The target is a U3 small nucleolar RNA-associated protein 6 N-terminal domain-containing protein from Pentapetalae, or possibly one domain of it: MADVVQFKLERMLNELDDLERRGLFSRREIAEIVKKRRKFEYRLKRPSPLKEDFLAYIDYEKQLDALRRLRKKSVLKKVRREKVEKVRLRLRRRVEDSRHLPACHEPV

The starting binder is a nanobody of 116 residues, numbered sequentially rather than by an antibody scheme: QVQLQESGGGLVQPGGSLRLSCAASGDISSILVMGWYRQSPGKQRELVATILSRSSETHVYSVKGRFTISRENAKNAWYLQMNSLKPEDTGVYYCHAILREYPDSWGQGTQVTVSS

Co-folded model of the target and the binder:
């Protein structure tokens, strides 16, 4: 019992730290996730847990997984757009610099 | 299936605030995640904010902390509170839902214009 609970808590903390480090969830959101998961785990430790308690926990985890995947996809898309924009700015600057080249009419 | 209807868009001055609403109908229990996207002129649609569909206390900041998404459980409605608006926030704002067993649902969009 204690060993299983300790393994769950440790795995949960490591997962949540990774999500925060990657910028997918804020510290406040992580605290809410921990609170919700503990509440579900407590309900399942009752002598005769209801089928509805298991289904609610599964639904919550599906919601979290969908949100994580959405945010991961959005972050990757934003990074690609930023790389493209940097290339566009470099090209625009090269055109601007070539436009300011000294005019050949200045030499005799 | 789920139908989404946005409202609350309009013209607002820079520095102002606006609150967008998204009303959902149909198979509400199938919604996993609600979100707001925006499309500025000449740009691709981008994610603005997301929330778990059944969260009553989730606060999700976006756009450097100026936007907040929230839910009103009794009305099957989600809100995007937009503060300190800037001209670059101008665009069409779309409500979006990820569903358990259906393709994603999108609203038709609501125009937000930030101009003096």
């Amino acid at each position: 019992m204690a060993d299983v609970v300790q393994f769950k808590l440790e795995r949960m903390l490591n997962e949540l730290d990774d999500l925060e480090r990657r910028g997918l969830f804020s510290r406040r959101e992580i605290a809410e996730i921990v609170k919700k998961r503990r509440k579900f785990e407590y309900r399942l430790k009752r002598p005769s847990p209801l089928k509805e308690d298991f289904l609610a926990y599964i639904d919550y985890e599906k919601q979290l997984d969908a949100l994580r995947r959405l945010r991961k996809k959005s972050v990757l898309k934003k990074v690609r757009r930023e790389k493209v924009e940097k290339v566009r700015l470099r090209l625009r600057r090269r055109v601007e610099d070539s436009r300011h080249l000294p005019a050949c009419h200045e030499p005799v | 299936q789920v139908q989404l209807q946005e409202s609350g868009g309009g013209l607002v001055q820079p520095g102002g605030s606006l609150r967008l609403s998204c009303a959902a109908s149909g198979d509400i229990s199938s919604i996993l995640v609600m979100g707001w996207y925006r499309q500025s002129p000449g740009k691709q649609r981008e994610l603005v904010a997301t929330i778990l569909s059944r969260s009553s206390e989730t606060h999700v900041y976006s756009v450097k902390g100026r936007f907040t998404i929230s839910r009103e459980n009794a009305k099957n409605a989600w809100y995007l509170q937009m503060n300190s608006l800037k001209p670059e926030d101008t665009g069409v704002y779309y409500c979006h839902a990820i569903l358990r067993e259906y393709p994603d649902s999108w609203g038709q969009g609501t125009q937000v214009t930030v101009s003096s």

The site is largely helical. Target residues Y60, L64, A66, L67 and L70 offer a mostly hydrophobic surface, with polar Q63 among them, acidic D59 at one end and basic R71 at the other. The nanobody meets it with all three CDR loops and a little framework. Every structure and outcome here is computed, by predicting the complex and assessing its interface, and none is measured.

Binder residue S53, in CDR2, hydrogen-bonds to target Q63 through both backbone and side chain. What does one extra methyl group do in S53T? It brings a large predicted loss, and the starting design remains the running best. The variant cannot be placed reliably on the target, so there are no new contacts to read. Threonine branches at its beta carbon, right beside the backbone, which may crowd the loop.

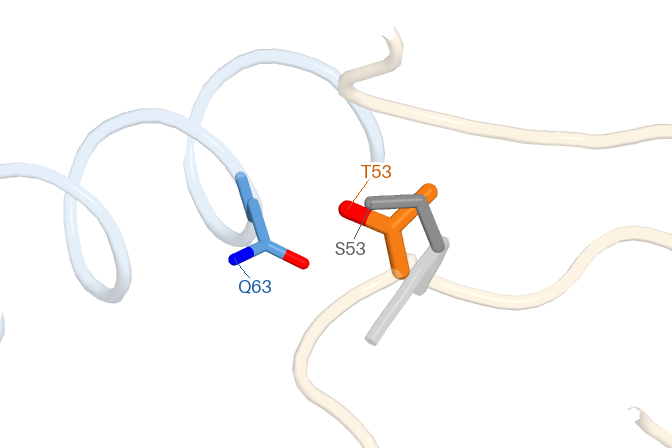
S53T is laid onto the earlier pose near target Q63, with the old side chain gray, the new one orange and the target's residues blue. Here and below, any dashes link polar atoms that lie close in one sampled model; the text follows the consensus of the predictions, so the two can differ.

Next door, binder L52 lies against target Y60, Q63, L64 and L67. How does that patch take to the shorter side chain of L52V? The modelled interface deteriorates sharply, and the mutation is dropped. No dependable pose emerges, perhaps because valine is too short to cover all four residues.

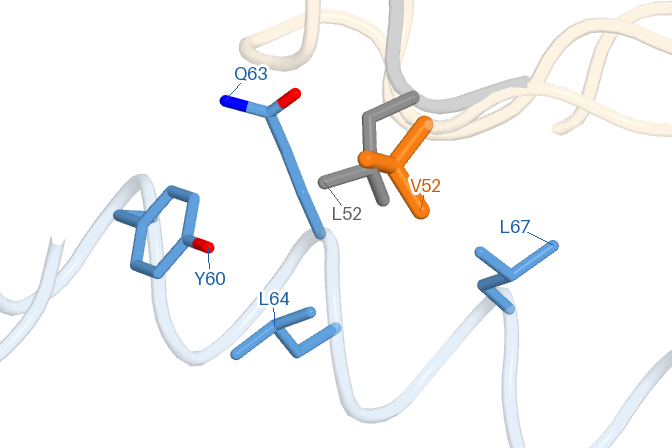
L52V is overlaid on the earlier pose among target Y60, Q63, L64 and L67.

What about L52I, which offers those same four target residues a side chain of leucine's size with its branch moved? This is a predicted gain, and the variant becomes the running best. I52 keeps all four partners. Elsewhere, binder R54 now rests against target Y60, and binder E57 is no longer close to the like charge of target E32. Isoleucine may fill the patch while seating the rest of CDR2 more comfortably.

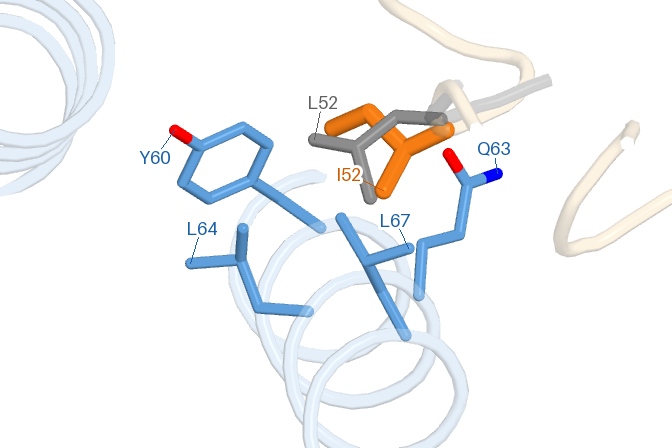
L52I is shown with target Y60, Q63, L64 and L67.

In CDR3 of this design, binder I98 touches target L70. What happens when I98Y puts a large aromatic group there? The modelled interface improves, and I98Y joins L52I in the running best. Y98 contacts target A66 and L70 and hydrogen-bonds to R69, while binder V33 picks up target L70 and binder R54 adds packing against target D59. These contacts alone do not settle the cause: the benefit could come as much from removing isoleucine and letting the neighbors adjust as from anything tyrosine adds.

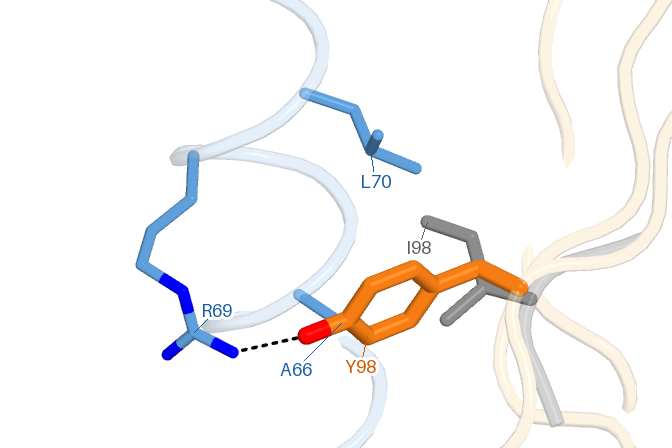
I98Y appears beside target A66, R69 and L70.

Binder S53 now has a backbone hydrogen bond with target Q63. Binder R54 has one too, along with a salt bridge to target D59 and packing against A56, D59, Y60 and Q63. What follows if S53R and R54A together move the arginine back one place? The result is a predicted gain, and both mutations are carried forward. R53 takes over the D59 salt bridge and lies along Q63, keeping the backbone bond. A54 touches target Y60 and makes backbone hydrogen bonds with K36 and Q63. Plausibly the charge pair survives while the smaller residue lets the loop approach K36, but neither mutation can be credited alone.

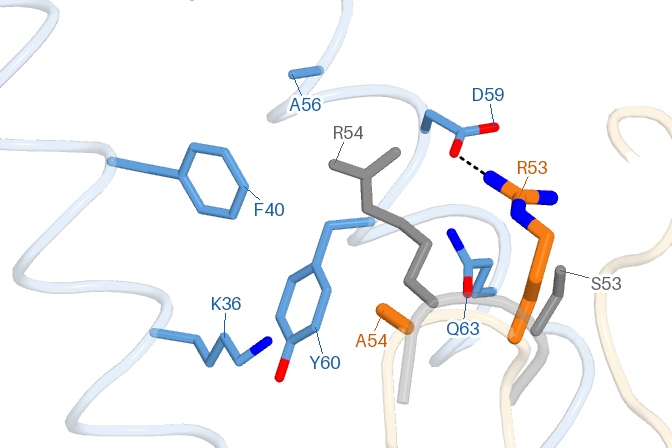
S53R and R54A are shown with target K36, F40, A56, D59, Y60 and Q63.

Binder T50, in CDR2, touches target L67 and holds R71 through backbone and side-chain hydrogen bonds. What does removing its methyl group with T50S do? The modelled interface is essentially unchanged, so the running best keeps threonine. S50 retains both bonds to R71 but gives up L67, and binder Q44 gains a contact with target K77. The small hydroxyl-bearing side chain seems sufficient without the methyl.

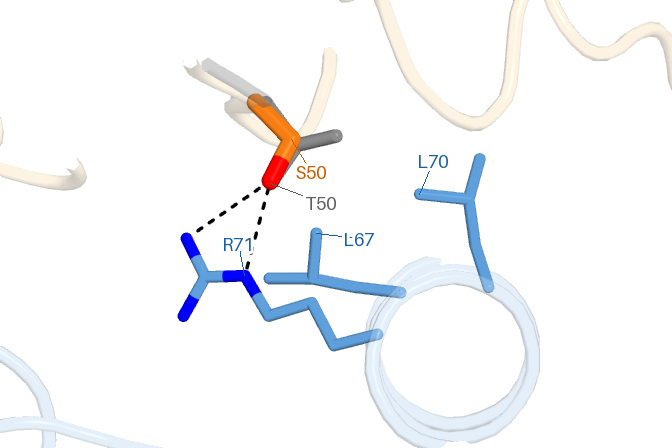
T50S is drawn with target L67, L70 and R71.

In the running best, binder Y98 sits against target A66 and L70. How does Y98F, which removes the hydroxyl, compare? There is no appreciable predicted gain or loss, and tyrosine stays. F98 touches the same two residues. The hydrogen bond to target R69 is already absent from the running best, so the hydroxyl probably has little to contribute.

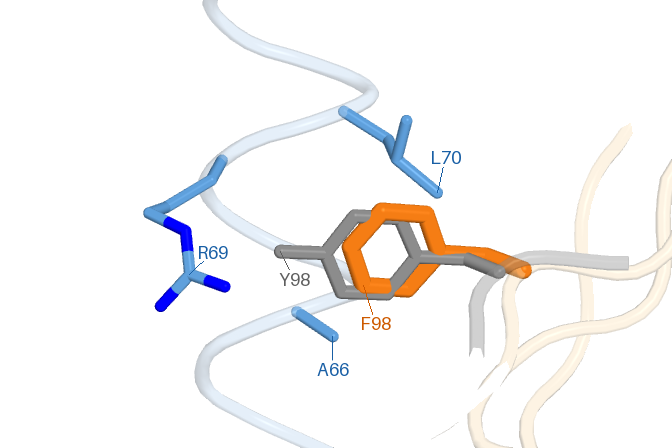
Y98F is seen alongside target A66, R69 and L70.

Suppose T50E puts an acid where the binder meets target L67 and R71, while I52L restores leucine against Y60, Q63, L64 and L67. What would you expect? The predicted loss is large, and neither mutation is kept. The complex has no trustworthy arrangement. Leucine at 52 supports a pose in the starting design, so suspicion falls on glutamate, which may be too long and too charged beside L67 despite the nearby arginine. The pair does not isolate that effect, however.

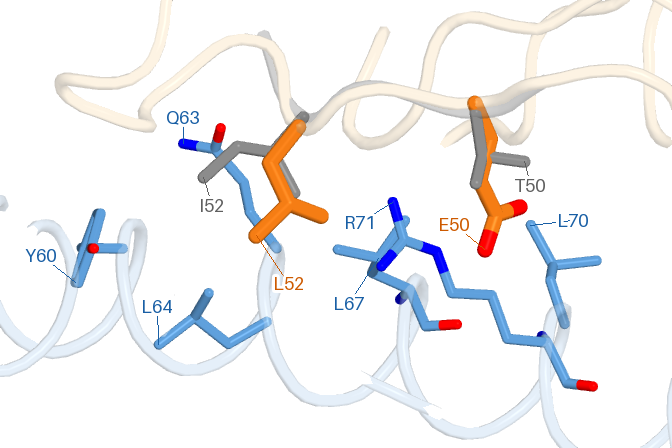
T50E and I52L are laid onto the earlier pose with target Y60, Q63, L64, L67, L70 and R71.

Binder R100, in CDR3, forms a salt bridge with target D59 but also sits near positively charged K62. Does R100K change the balance? The modelled interface holds about level, and the running best retains arginine. K100 keeps the salt bridge without the close approach to K62, which suggests that either positive residue serves and that the repulsion costs little.

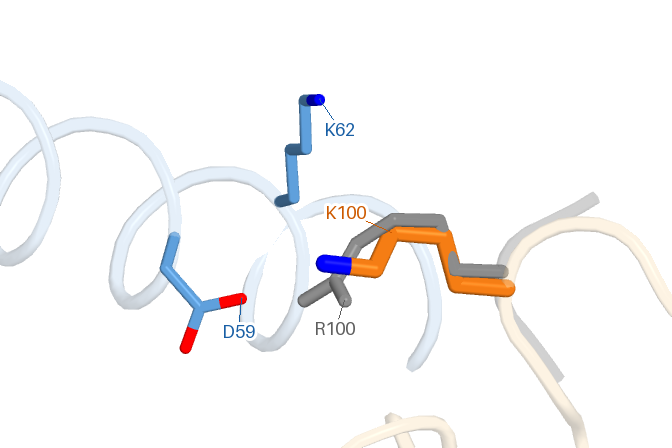
R100K is shown near target D59 and K62.

Binder L32, in CDR1, rests on target K62, Q63 and A66, while binder T50 touches L67 and bonds to R71. What if both become isoleucine, through L32I and T50I? The modelled interface deteriorates badly, and the running best stands. No reliable pose is found. T50I removes a hydrogen-bonding hydroxyl and L32I reshapes a packing side chain, so either or both could be responsible.

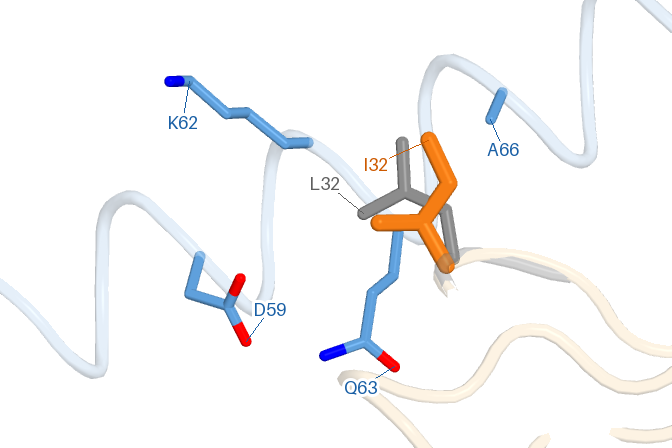
L32I is overlaid on the earlier pose beside target D59, K62, Q63 and A66.

Return to binder I52, nestled among target Y60, Q63, L64 and L67. How does an aromatic ring fare there in I52F? A large predicted loss follows, so isoleucine stays. The variant finds no convincing placement, possibly because the ring overfills the space. Taken with valine, this suggests a patch that selects for size as well as hydrophobicity.

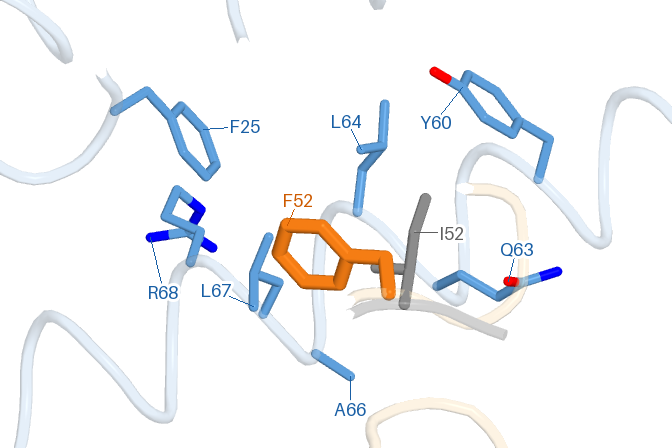
I52F is laid onto the earlier pose among target F25, Y60, Q63, L64, A66, L67 and R68.

What does L32I do by itself, replacing the binder leucine that touches target K62, Q63 and A66? The modelled interface deteriorates markedly, and the mutation is set aside. I32 reaches only Q63, and binder R53 loses both its salt bridge to target D59 and its packing on Q63. Leucine's shape in CDR1 may therefore help position CDR2. This mutation could account for the loss seen with T50I, whose own effect remains unknown. Notice, too, that the same leucine-to-isoleucine exchange has opposite outcomes at positions 32 and 52.

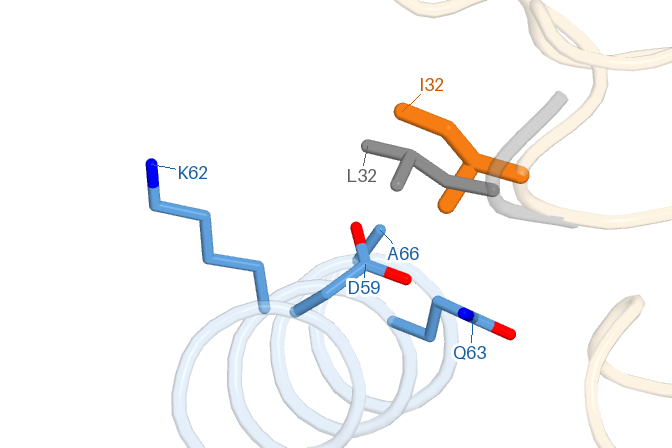
L32I appears with target D59, K62, Q63 and A66.

And if L32G removes that side chain from target K62, Q63 and A66 altogether? The predicted loss is again large, and the running best keeps leucine. The binder's position becomes uncertain. Glycine offers no side chain for packing and may also loosen CDR1, consistent with a need for leucine's reach here.

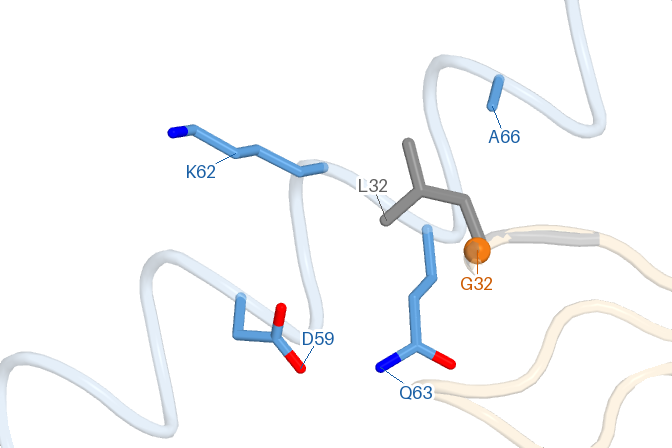
L32G is superimposed on the earlier pose near target D59, K62, Q63 and A66.

Binder Y98 lays its ring against target A66 and L70. What comes of exchanging it for a small polar group in Y98S? The prediction hardly moves, and Y98 remains in the running best. S98 only grazes A66, so ring packing does not explain the earlier gain from I98Y. Tyrosine, phenylalanine and serine all lack isoleucine's beta branch, which might be what matters, though the contacts cannot establish it.

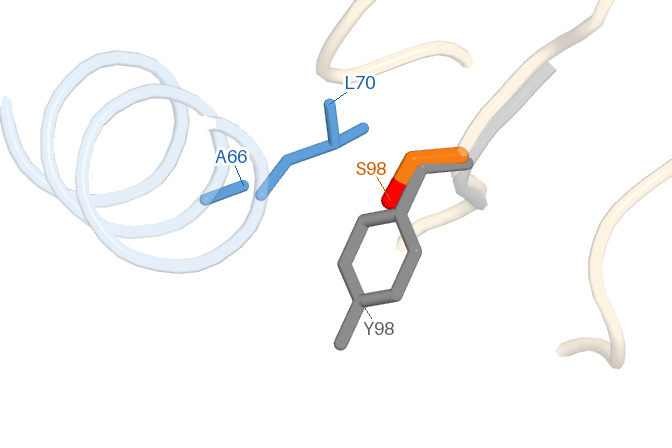
Y98S is drawn beside target A66 and L70.

Away from the hydrophobic patch, binder T58 in CDR2 hydrogen-bonds to target E29. What happens when T58R offers that acid a positive charge? The modelled interface deteriorates severely, and threonine is retained. R58 finds no consistent partner, and the binder adopts a different pose. Arginine may be too long for a spot where threonine makes a short polar contact.

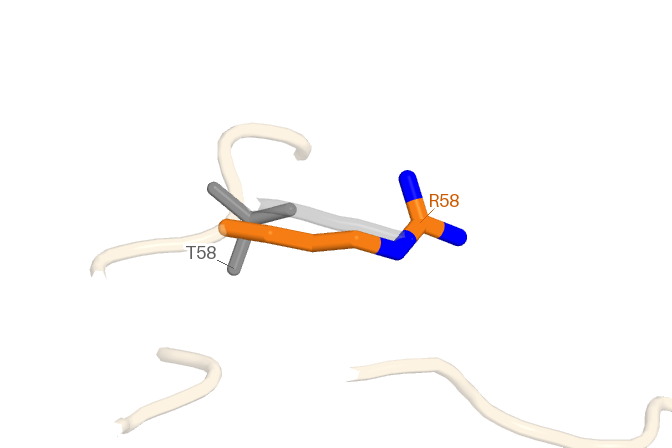
T58R is shown with the old binder laid onto the new pose.

Binder R53 pairs with target D59, lies against Q63 and shares a backbone hydrogen bond with it. How does the shorter, neutral amide of R53N perform? It gives a large predicted loss, leaving the running best as it is. N53 has no lasting contact with the target, and the pose shifts. Serine serves at 53 in earlier designs, but those have R54 to reach D59. This variant has neither arginine, which likely deprives CDR2 of an anchor.

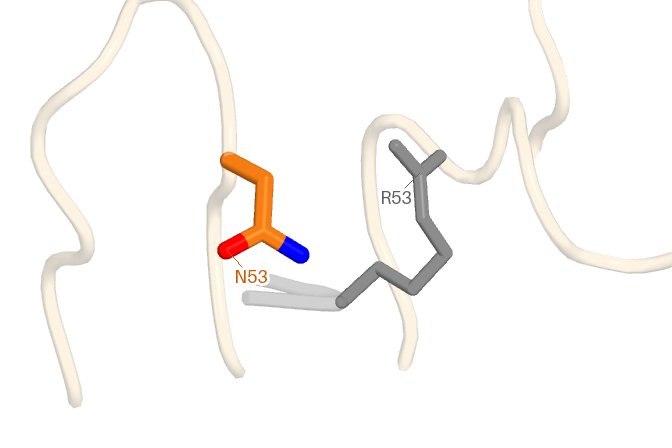
R53N is shown with the previous binder overlaid on the new pose.

The best design overall carries L52I, S53R, R54A and I98Y, a large predicted gain over the start with a confidently modelled interface: QVQLQESGGGLVQPGGSLRLSCAASGDISSILVMGWYRQSPGKQRELVATIIRASSETHVYSVKGRFTISRENAKNAWYLQMNSLKPEDTGVYYCHAYLREYPDSWGQGTQVTVSS

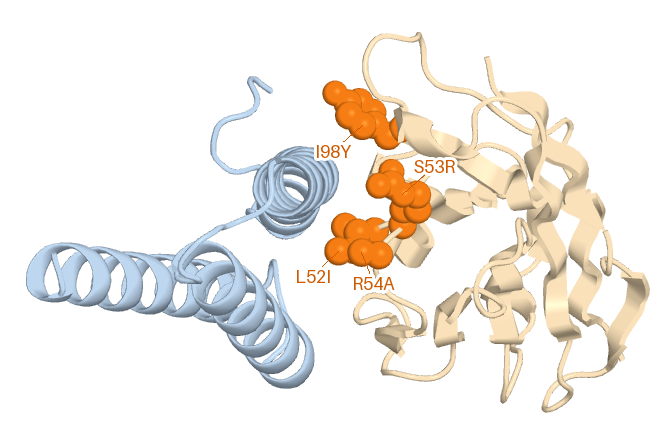
The whole final complex shows the target in pale blue and the binder in pale orange, with side chains that differ from the start as orange spheres.

So what does this target want from a binder? The predictions favor closely fitted aliphatic side chains around target Q63: isoleucine at binder 52, against Y60, L64 and L67, and leucine at binder 32, against K62 and A66. They favor a CDR2 arginine that reaches target D59, best seen as R53 paired with A54. They also favor small hydroxyl-bearing residues, with threonine or serine at binder 50 for target R71 and threonine at binder 58 for target E29. CDR3 allows more freedom, since tyrosine, phenylalanine and serine fare alike at 98, as do arginine and lysine at 100.

On the binder, the predictions argue against valine or phenylalanine at 52, isoleucine or glycine at 32, threonine or asparagine at 53, isoleucine at 98 and arginine at 58. Glutamate and isoleucine at 50 are suspect, though each appears only alongside another mutation. In the modelled CDR1 and CDR2 contacts, suitable chemistry seems to help only when the side chain's length and branching also fit.